# Side-chain requirements of a minibinder against a DUF1697 protein

The target is a bacterial DUF1697 domain-containing protein, and the sequence used may represent just one domain of it. The site considered here comprises a helical stretch (A114, E115 and M117 to A122), a strand (L130 to R133) and the loop residues P112, R124 and D134.

Target sequence: MQQYIAFLRAINVGGRTVKMDFLRKHFEESGFSSVETMIASGNVIFETDSRDAEALERRIERDLQQLLGYAVATFIRTPSELANILANNPFTFDAPDSEESSLYIAFLPAAPGAEAMEGILASRTMGTELLVRDREIFCLFRKKMTESGFSGARLENAIGMPMTMRNINTVRKLAVRYAAPPTGETQ

The binder is a 65-residue minibinder, for which no reliable bound pose is predicted at the outset.

Starting sequence: NSPNSLYKTIDRRTITPEQAEALKRRVTPFGETSSGTSFHYSGDIFYDLDKRGDSVLMTVRLRRQ

Folding the sequences together gives this model.
């Protein structure tokens, strides 16, 4: 059995509300085990025998679209991957954070190639820093997001891939609860 | 499938790890992968540094006008 965390993009948008218990039951009926939801209905923890993460994402997306009637982009990571993502956070705490600063992680389905990297570089704004590690973008907002000029939709368009964002504190809570300690840089 | 390149390749060569580290001190890091590729920029210049065993393949691109 392999444990995964599914990050569901925009599951409760446009006046649509999916209850956490309903979502958990759906995942159980889909053949996943040890299903939990955490913080909000957009974060689902489950176990399965499959190790094919890409196939799992496509299966979950198809099943959710059939269940809900709309697309829910799905990004899965293992607990170990979340620990490594946090260990590879490129932002130091040397600079003082204002109470308006926040750090988000954008999960991608694949690492950006050179052309997508050029698009990310071109999408930076005055109040936003974007740094890439593998298939994650670390997004630092030094001001309120509404004042930063950042648009997730514009970034998705520039890179040609969907993404979903989580506050780093959410990712930390998931890693603390489910992950083993980070493995470091030797791979 | 009509890709627009924002940057033109102006140099591509193998450099030493020491030369790559010296370059990194002069340019701004932007991204990296676990496969050993790192991305940097300075103004309109974009750098790919791709680790190849004991050497580094450097690709330098200039933003098109």
């Amino acid at each position: 059995m392999q444990q995964y965390i599914a990050f569901l993009r925009a599951i409760n948008v446009g006046g649509r509300t999916v209850k956490m218990d309903f979502l958990r039951k759906h995942f159980e009926e889909s053949g996943f085990s040890s299903v939990e939801t955490m913080i909000a209905s957009g974060n689902v923890i489950f176990e399965t025998d499959s190790r094919d993460a890409e196939a799992l994402e496509r299966r979950i997306e198809r099943d959710l679209q059939q269940l809900l009637g709309y697309a829910v982009a799905t990004f899965i990571r293992t607990p170990s991957e979340l620990a490594n993502i946090l260990a590879n956070n490129p932002f130091t705490f040397d600079a003082p954070d204002s109470e308006e600063s926040s750090l988000y992680i954008a999960f991608l389905p694949a690492a950006p190639g050179a052309e997508a990297m050029e698009g990310i570089l071109a999408s930076r704004t005055m109040g936003t820093e974007l740094l890439v590690r593998d298939r994650e973008i670390f997004c630092l907002f030094r001001k309120k997001m509404t004042e930063s000029g950042f648009s997730g939709a514009r970034l998705e368009n520039a890179i040609g891939m969907p993404m979903t964002m989580r506050n780093i504190n959410t990712v930390r809570k998931l890693a603390v609860r489910y992950a083993a300690p980070p493995t470091g840089e030797t791979q | 499938n009509s890709p627009n390149s924002l940057y033109k390749t102006i140099d591509r060569r193998t450099i030493t790890p020491e030369q790559a580290e010296a370059l990194k001190r002069r340019v701004t890091p932007f991204g990296e992968t676990s496969s050993g590729t790192s991305f940097h920029y300075s103004g309109d210049i974009f750098y790919d540094l791709d680790k190849r065993g004991d050497s580094v393949l450097m690709t330098v691109r200039l933003r098109r006008q």

All structures and binding effects described here are model predictions, and experiments might show something different. Each mutant is made from, and compared with, the best design so far, called the parent.

## The face against the target helix

The first mutant carries two changes in the binder's third strand, F39W and Y41W, and its predicted hold on the target is far tighter. A defined pose emerges, with W39 resting on target M117 and W41 on target L121 and R124. The broad indole rings plausibly cover these hydrophobic side chains, and the aliphatic stem of the arginine, better than the smaller rings can, although their contributions cannot be separated here. This mutant becomes the parent.

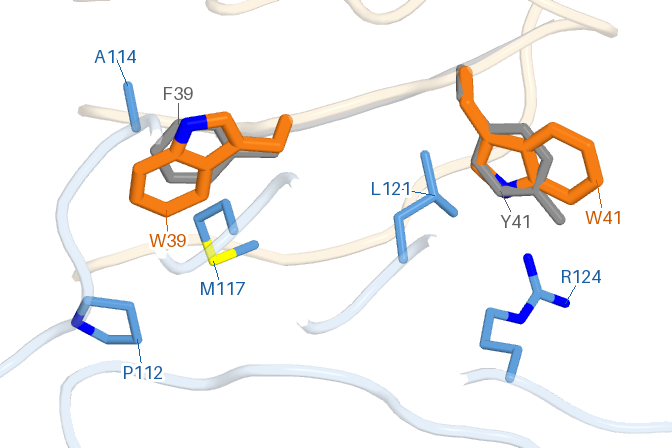
F39W and Y41W are shown with old side chains in gray, new ones in orange, and target P112, A114, M117, L121 and R124 in blue. The close-ups each come from a single predicted structure, whose polar contacts are dashed; a bond that most other predictions lack is treated as absent in the text.

As far as predicted binding goes, combining F30L in the second strand with F46L in the fourth is highly beneficial. L30 gives up the phenylalanine's contacts with target I120 and R124, but keeps M117, L121 and a main-chain hydrogen bond with V132. L46 leaves target M117 while retaining E118 and L121. The smaller leucines may let a face already bearing two tryptophans settle with less crowding. Neither can be credited alone, and both are carried forward.

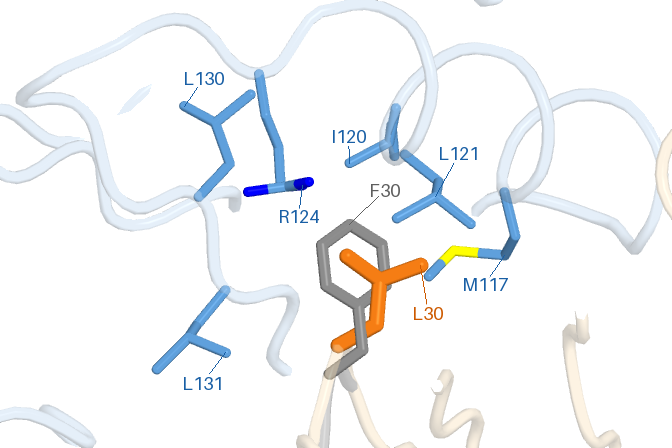
F30L is shown among target M117, I120, L121, R124, L130 and L131.

For the mutant combining L30A with the loop change S34N, the computed verdict is a severely impaired binder. It can no longer be placed reliably on the target. In the parent, L30 contacts both the target's helix and its strand, while S34 hydrogen-bonds to target D134 through backbone and side chain. Alanine may leave a gap over M117 and L121, or asparagine may disturb the loop's bonds. The parent stands.

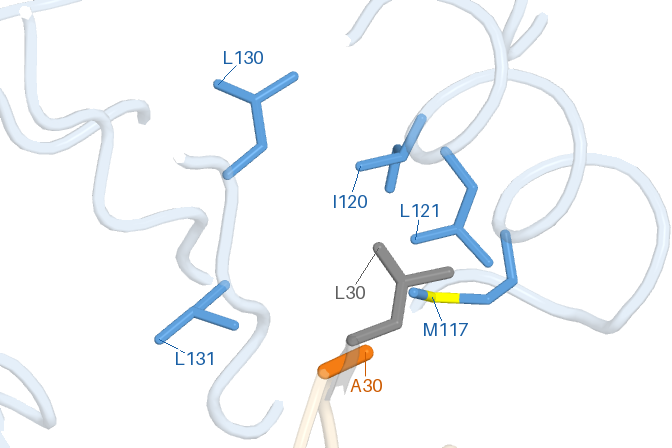
L30A is shown with target M117, I120, L121, L130 and L131.

With W41Y and the fourth-strand change D50E, the modelled hold on the target is looser. Y41 still lies against target L121 and R124 and adds a hydrogen bond to the latter, while binder Y7 gains contact with L121. Position 50 has no persistent target contact with either acid. The likelier cause is therefore the smaller ring at 41, whose hydrogen bond may not repay the lost surface, though D50E cannot be excluded. Both changes are dropped.

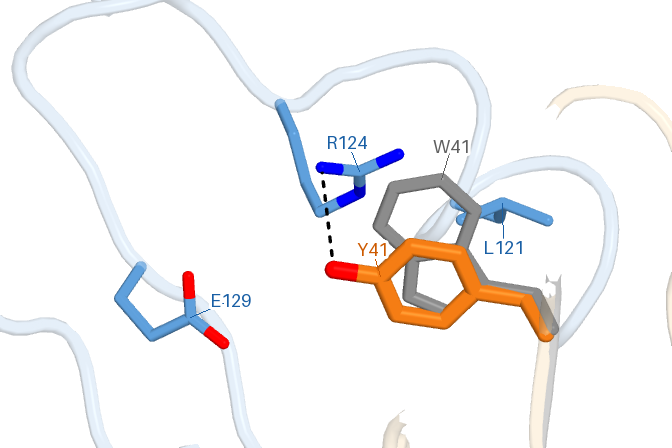
W41Y is shown beside target L121, R124 and E129.

The single reversion W39F is strongly detrimental to predicted binding. F39 keeps target M117 and adds A114, while binder Y7 and R63 pick up target L121 and A122, respectively. These extra contacts do not explain the loss, though the indole may simply fit M117 better. Because this change stands alone, it supports a specific role for W39, which is retained.

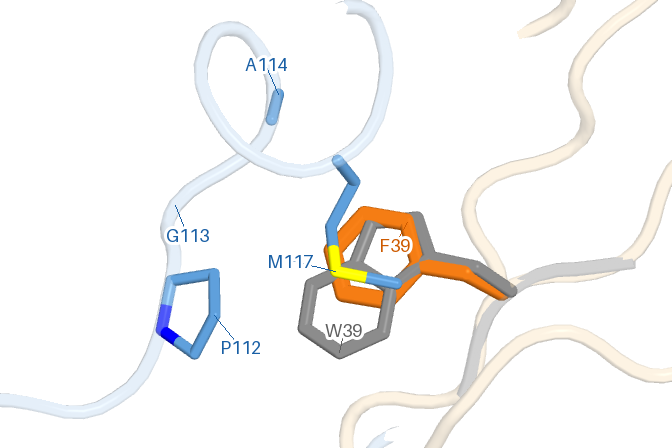
W39F is shown near target P112, G113, A114 and M117.

The verdict on L46W is a binder predicted to be much impaired. Leucine touches target E118 and L121, whereas tryptophan also spreads onto A114 and M117. Binder Y7 gains L121, but the salt bridge between binder R61 and target E118 disappears. The bulky ring probably disturbs its neighbours, a reading consistent with the earlier gain when F46 gave way to leucine. L46 stays.

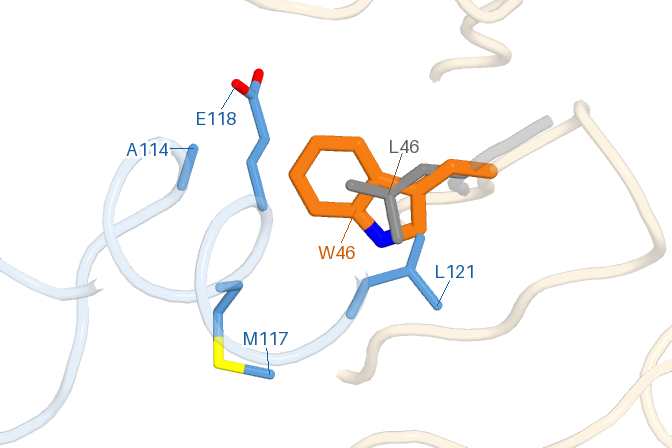
L46W is shown against target A114, M117, E118 and L121.

The next change is L30W, and the expected hold on the target is far looser. No dependable pose remains, so the leucine's packing on target M117 and L121 and its backbone bond to V132 have no counterpart to examine. Taken with the phenylalanine and alanine mutants, this suggests that position 30 suits a medium-sized hydrophobic residue, with too little room for an indole. The parent keeps L30.

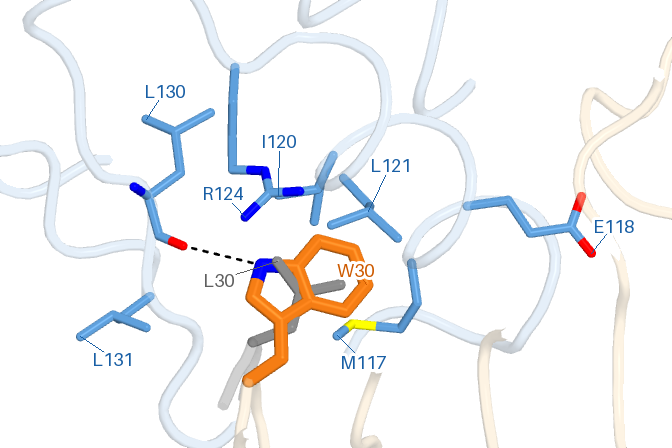
L30W is shown with target residues including M117, I120, L121 and L130.

## The strand pairing and the polar rim

In terms of predicted binding, the loop change S5E together with E32D in the second strand is very detrimental. The mutant's placement becomes uncertain. In the parent, S5 hydrogen-bonds to target E118, while E32 pairs its backbone with target V132 and D134 and lies along R133, forming a salt bridge. A glutamate at position 5 could repel E118, and the shorter aspartate could reach R133 poorly. Either might be responsible, and neither is kept.

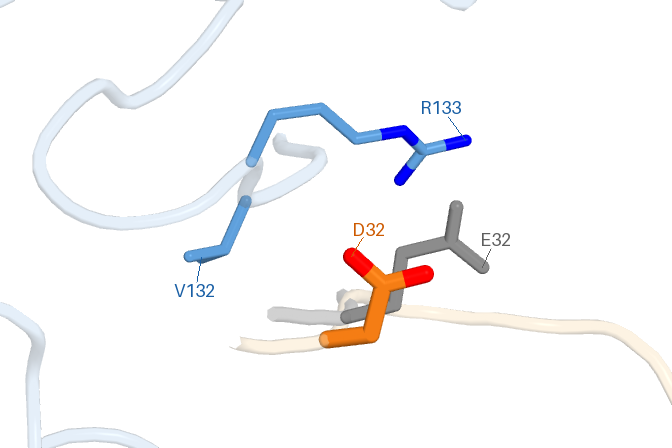
E32D is shown next to target V132 and R133.

For Y7L in the first strand, combined with E32K, the prediction is a greatly impaired binder. No trustworthy complex results. The changes replace the ring that rests on target E118 and reverse the charge facing target R133. Repulsion between lysine and arginine is a reasonable explanation, but the share due to Y7L is unknown. The parent is unchanged.

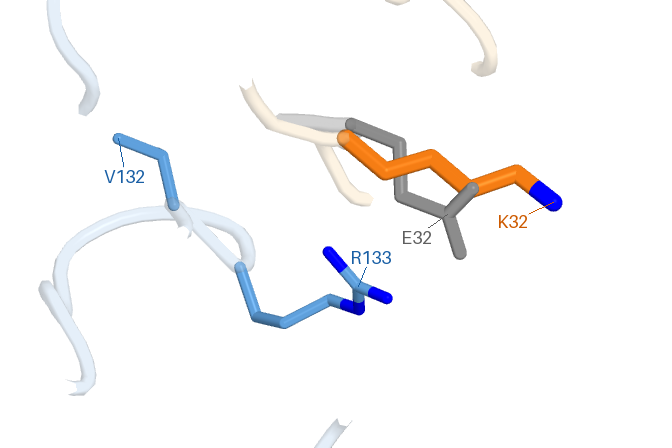
E32K is laid onto the parent's pose beside target V132 and R133.

With E32P alone, the computed hold is much looser. Again the binder finds no well-defined position. Proline lacks both the carboxylate that pairs with target R133 and the amide hydrogen used in strand pairing, and its ring restricts the backbone. It probably undermines the bonding to target V132 and D134 along with the salt bridge, and it is discarded.

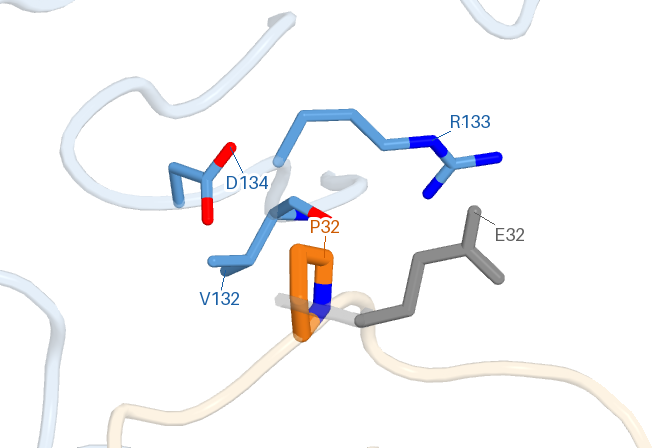
E32P is superimposed on the parent's pose with target V132, R133 and D134.

As far as modelled binding goes, Y7Q with the fifth-strand change R61Y is detrimental. Q7 keeps the tyrosine's contact with target E118, and also touches A114 and hydrogen-bonds to its backbone. Y61 retains only packing on A114, losing the arginine's hydrogen bond to that backbone and its packing and salt bridge with E118. Elsewhere, binder T33 gains target D134 and W39 gains G113 and A114, but L46 loses L121. The new contacts apparently fail to offset the lost charge pair and leucine packing, and neither change is adopted.

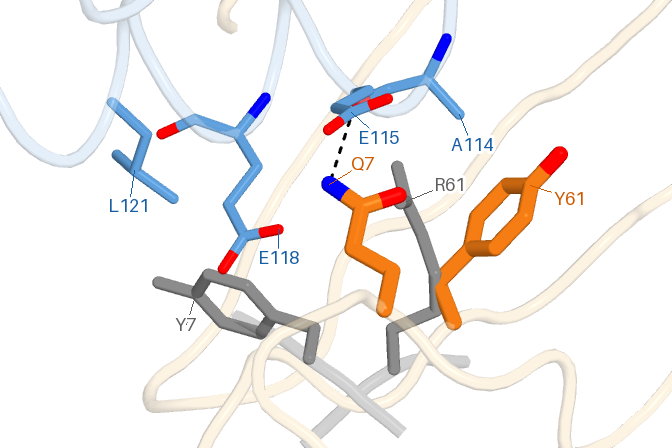
Y7Q and R61Y are shown with target A114, E115, E118 and L121.

The predicted verdict for E32R is a severely impaired binder. The parent's pairing with target V132 and D134 gives way to an unresolved pose. Here the charge reversal is isolated, and an arginine facing target R133 presumably turns attraction into repulsion. E32 is retained.

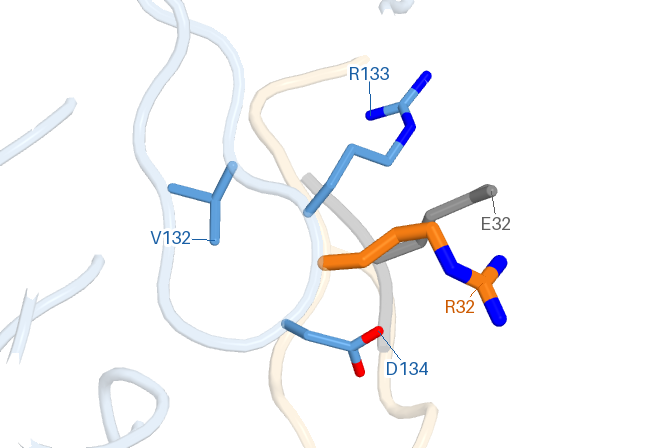
E32R is placed on the parent's pose near target V132, R133 and D134.

## The periphery of the interface

The change L62R, in the fifth strand, makes the predicted hold on the target tighter. Neither leucine nor arginine makes lasting contact with the target, so direct contacts do not account for the gain. An indirect effect on the strand bearing R61 is possible but speculative. This mutant becomes the parent.

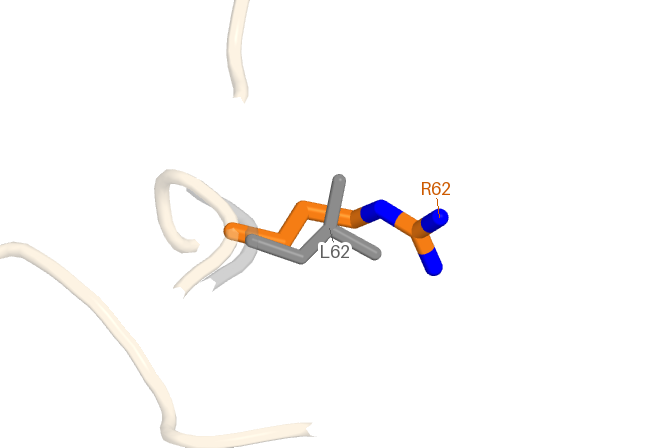
L62R is shown with no target residue close enough to be drawn.

For predicted binding, S34K combined with W39F is detrimental. K34 preserves the backbone hydrogen bond to target D134 and trades the serine's side-chain bond for packing and a salt bridge. F39 remains on target M117. Since W39F alone is strongly unfavorable in the previous parent, it is the likelier cause, and the effect of S34K itself remains open. Neither is carried forward.

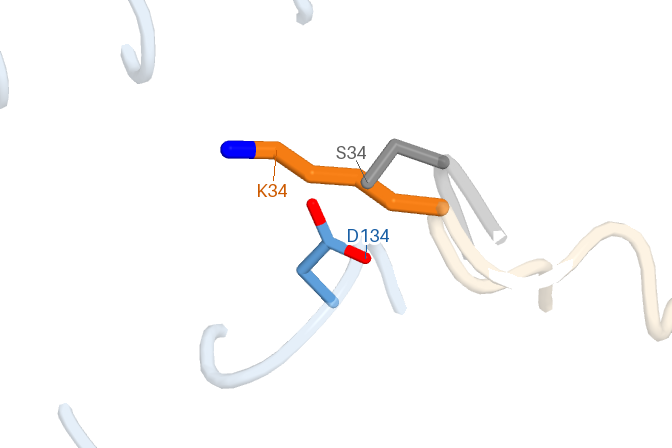
S34K is shown beside target D134.

For the loop mutant V27A, the computed verdict is a roughly equivalent binder. Neither residue engages the target consistently, which suggests that the valine's extra bulk matters little to the interface. The parent stays, with V27.

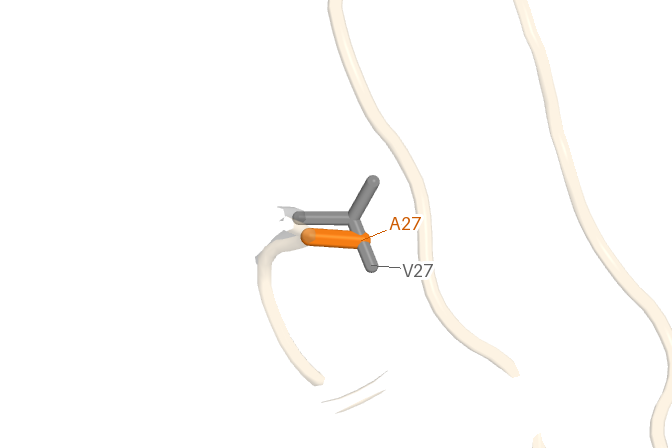
V27A is shown without target residues, as none lies near enough to draw.

## The assembled interface

The best design overall carries F30L, F39W, Y41W, F46L and L62R. It is predicted to bind far better than the starting design, with a confidently modelled interface.

Final sequence: NSPNSLYKTIDRRTITPEQAEALKRRVTPLGETSSGTSWHWSGDILYDLDKRGDSVLMTVRRRRQ

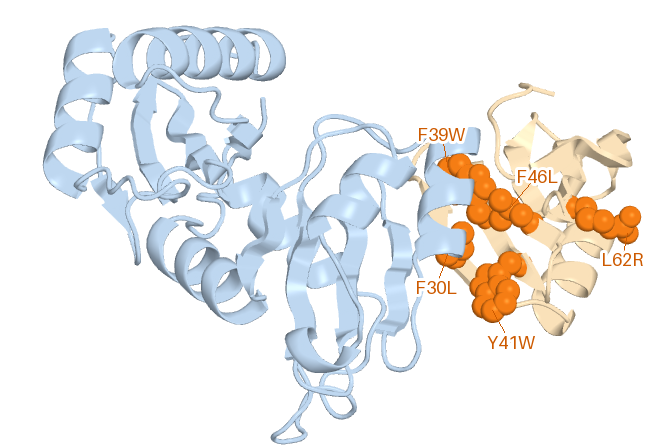
The whole final complex is shown with the target in pale blue, the binder in pale orange, and side chains that differ from the start as orange spheres.

The predictions favor a binder that covers target M117 and L121 with hydrophobic residues of matched size: tryptophans at 39 and 41, and leucines at 30 and 46. Alongside this patch, the backbones of binder residues 30 and 32 pair with the target's V132 to D134 segment, glutamate at 32 complements R133, and serine at 34 bonds to D134. On the helix, arginine at 61 links target E118 and the backbone of A114. In the final model, the backbones of binder L6 and Y7 also bond to E118, and S5 rests on E115. Arginine at 62 is favored despite having no steady target partner.

The predictions most clearly disfavor tryptophan at 30 or 46, phenylalanine at 39, and proline or a positive charge at 32. Alanine at 30, aspartate at 32 and tyrosine at 41 or 61 also look unfavorable, though that evidence comes only from paired changes.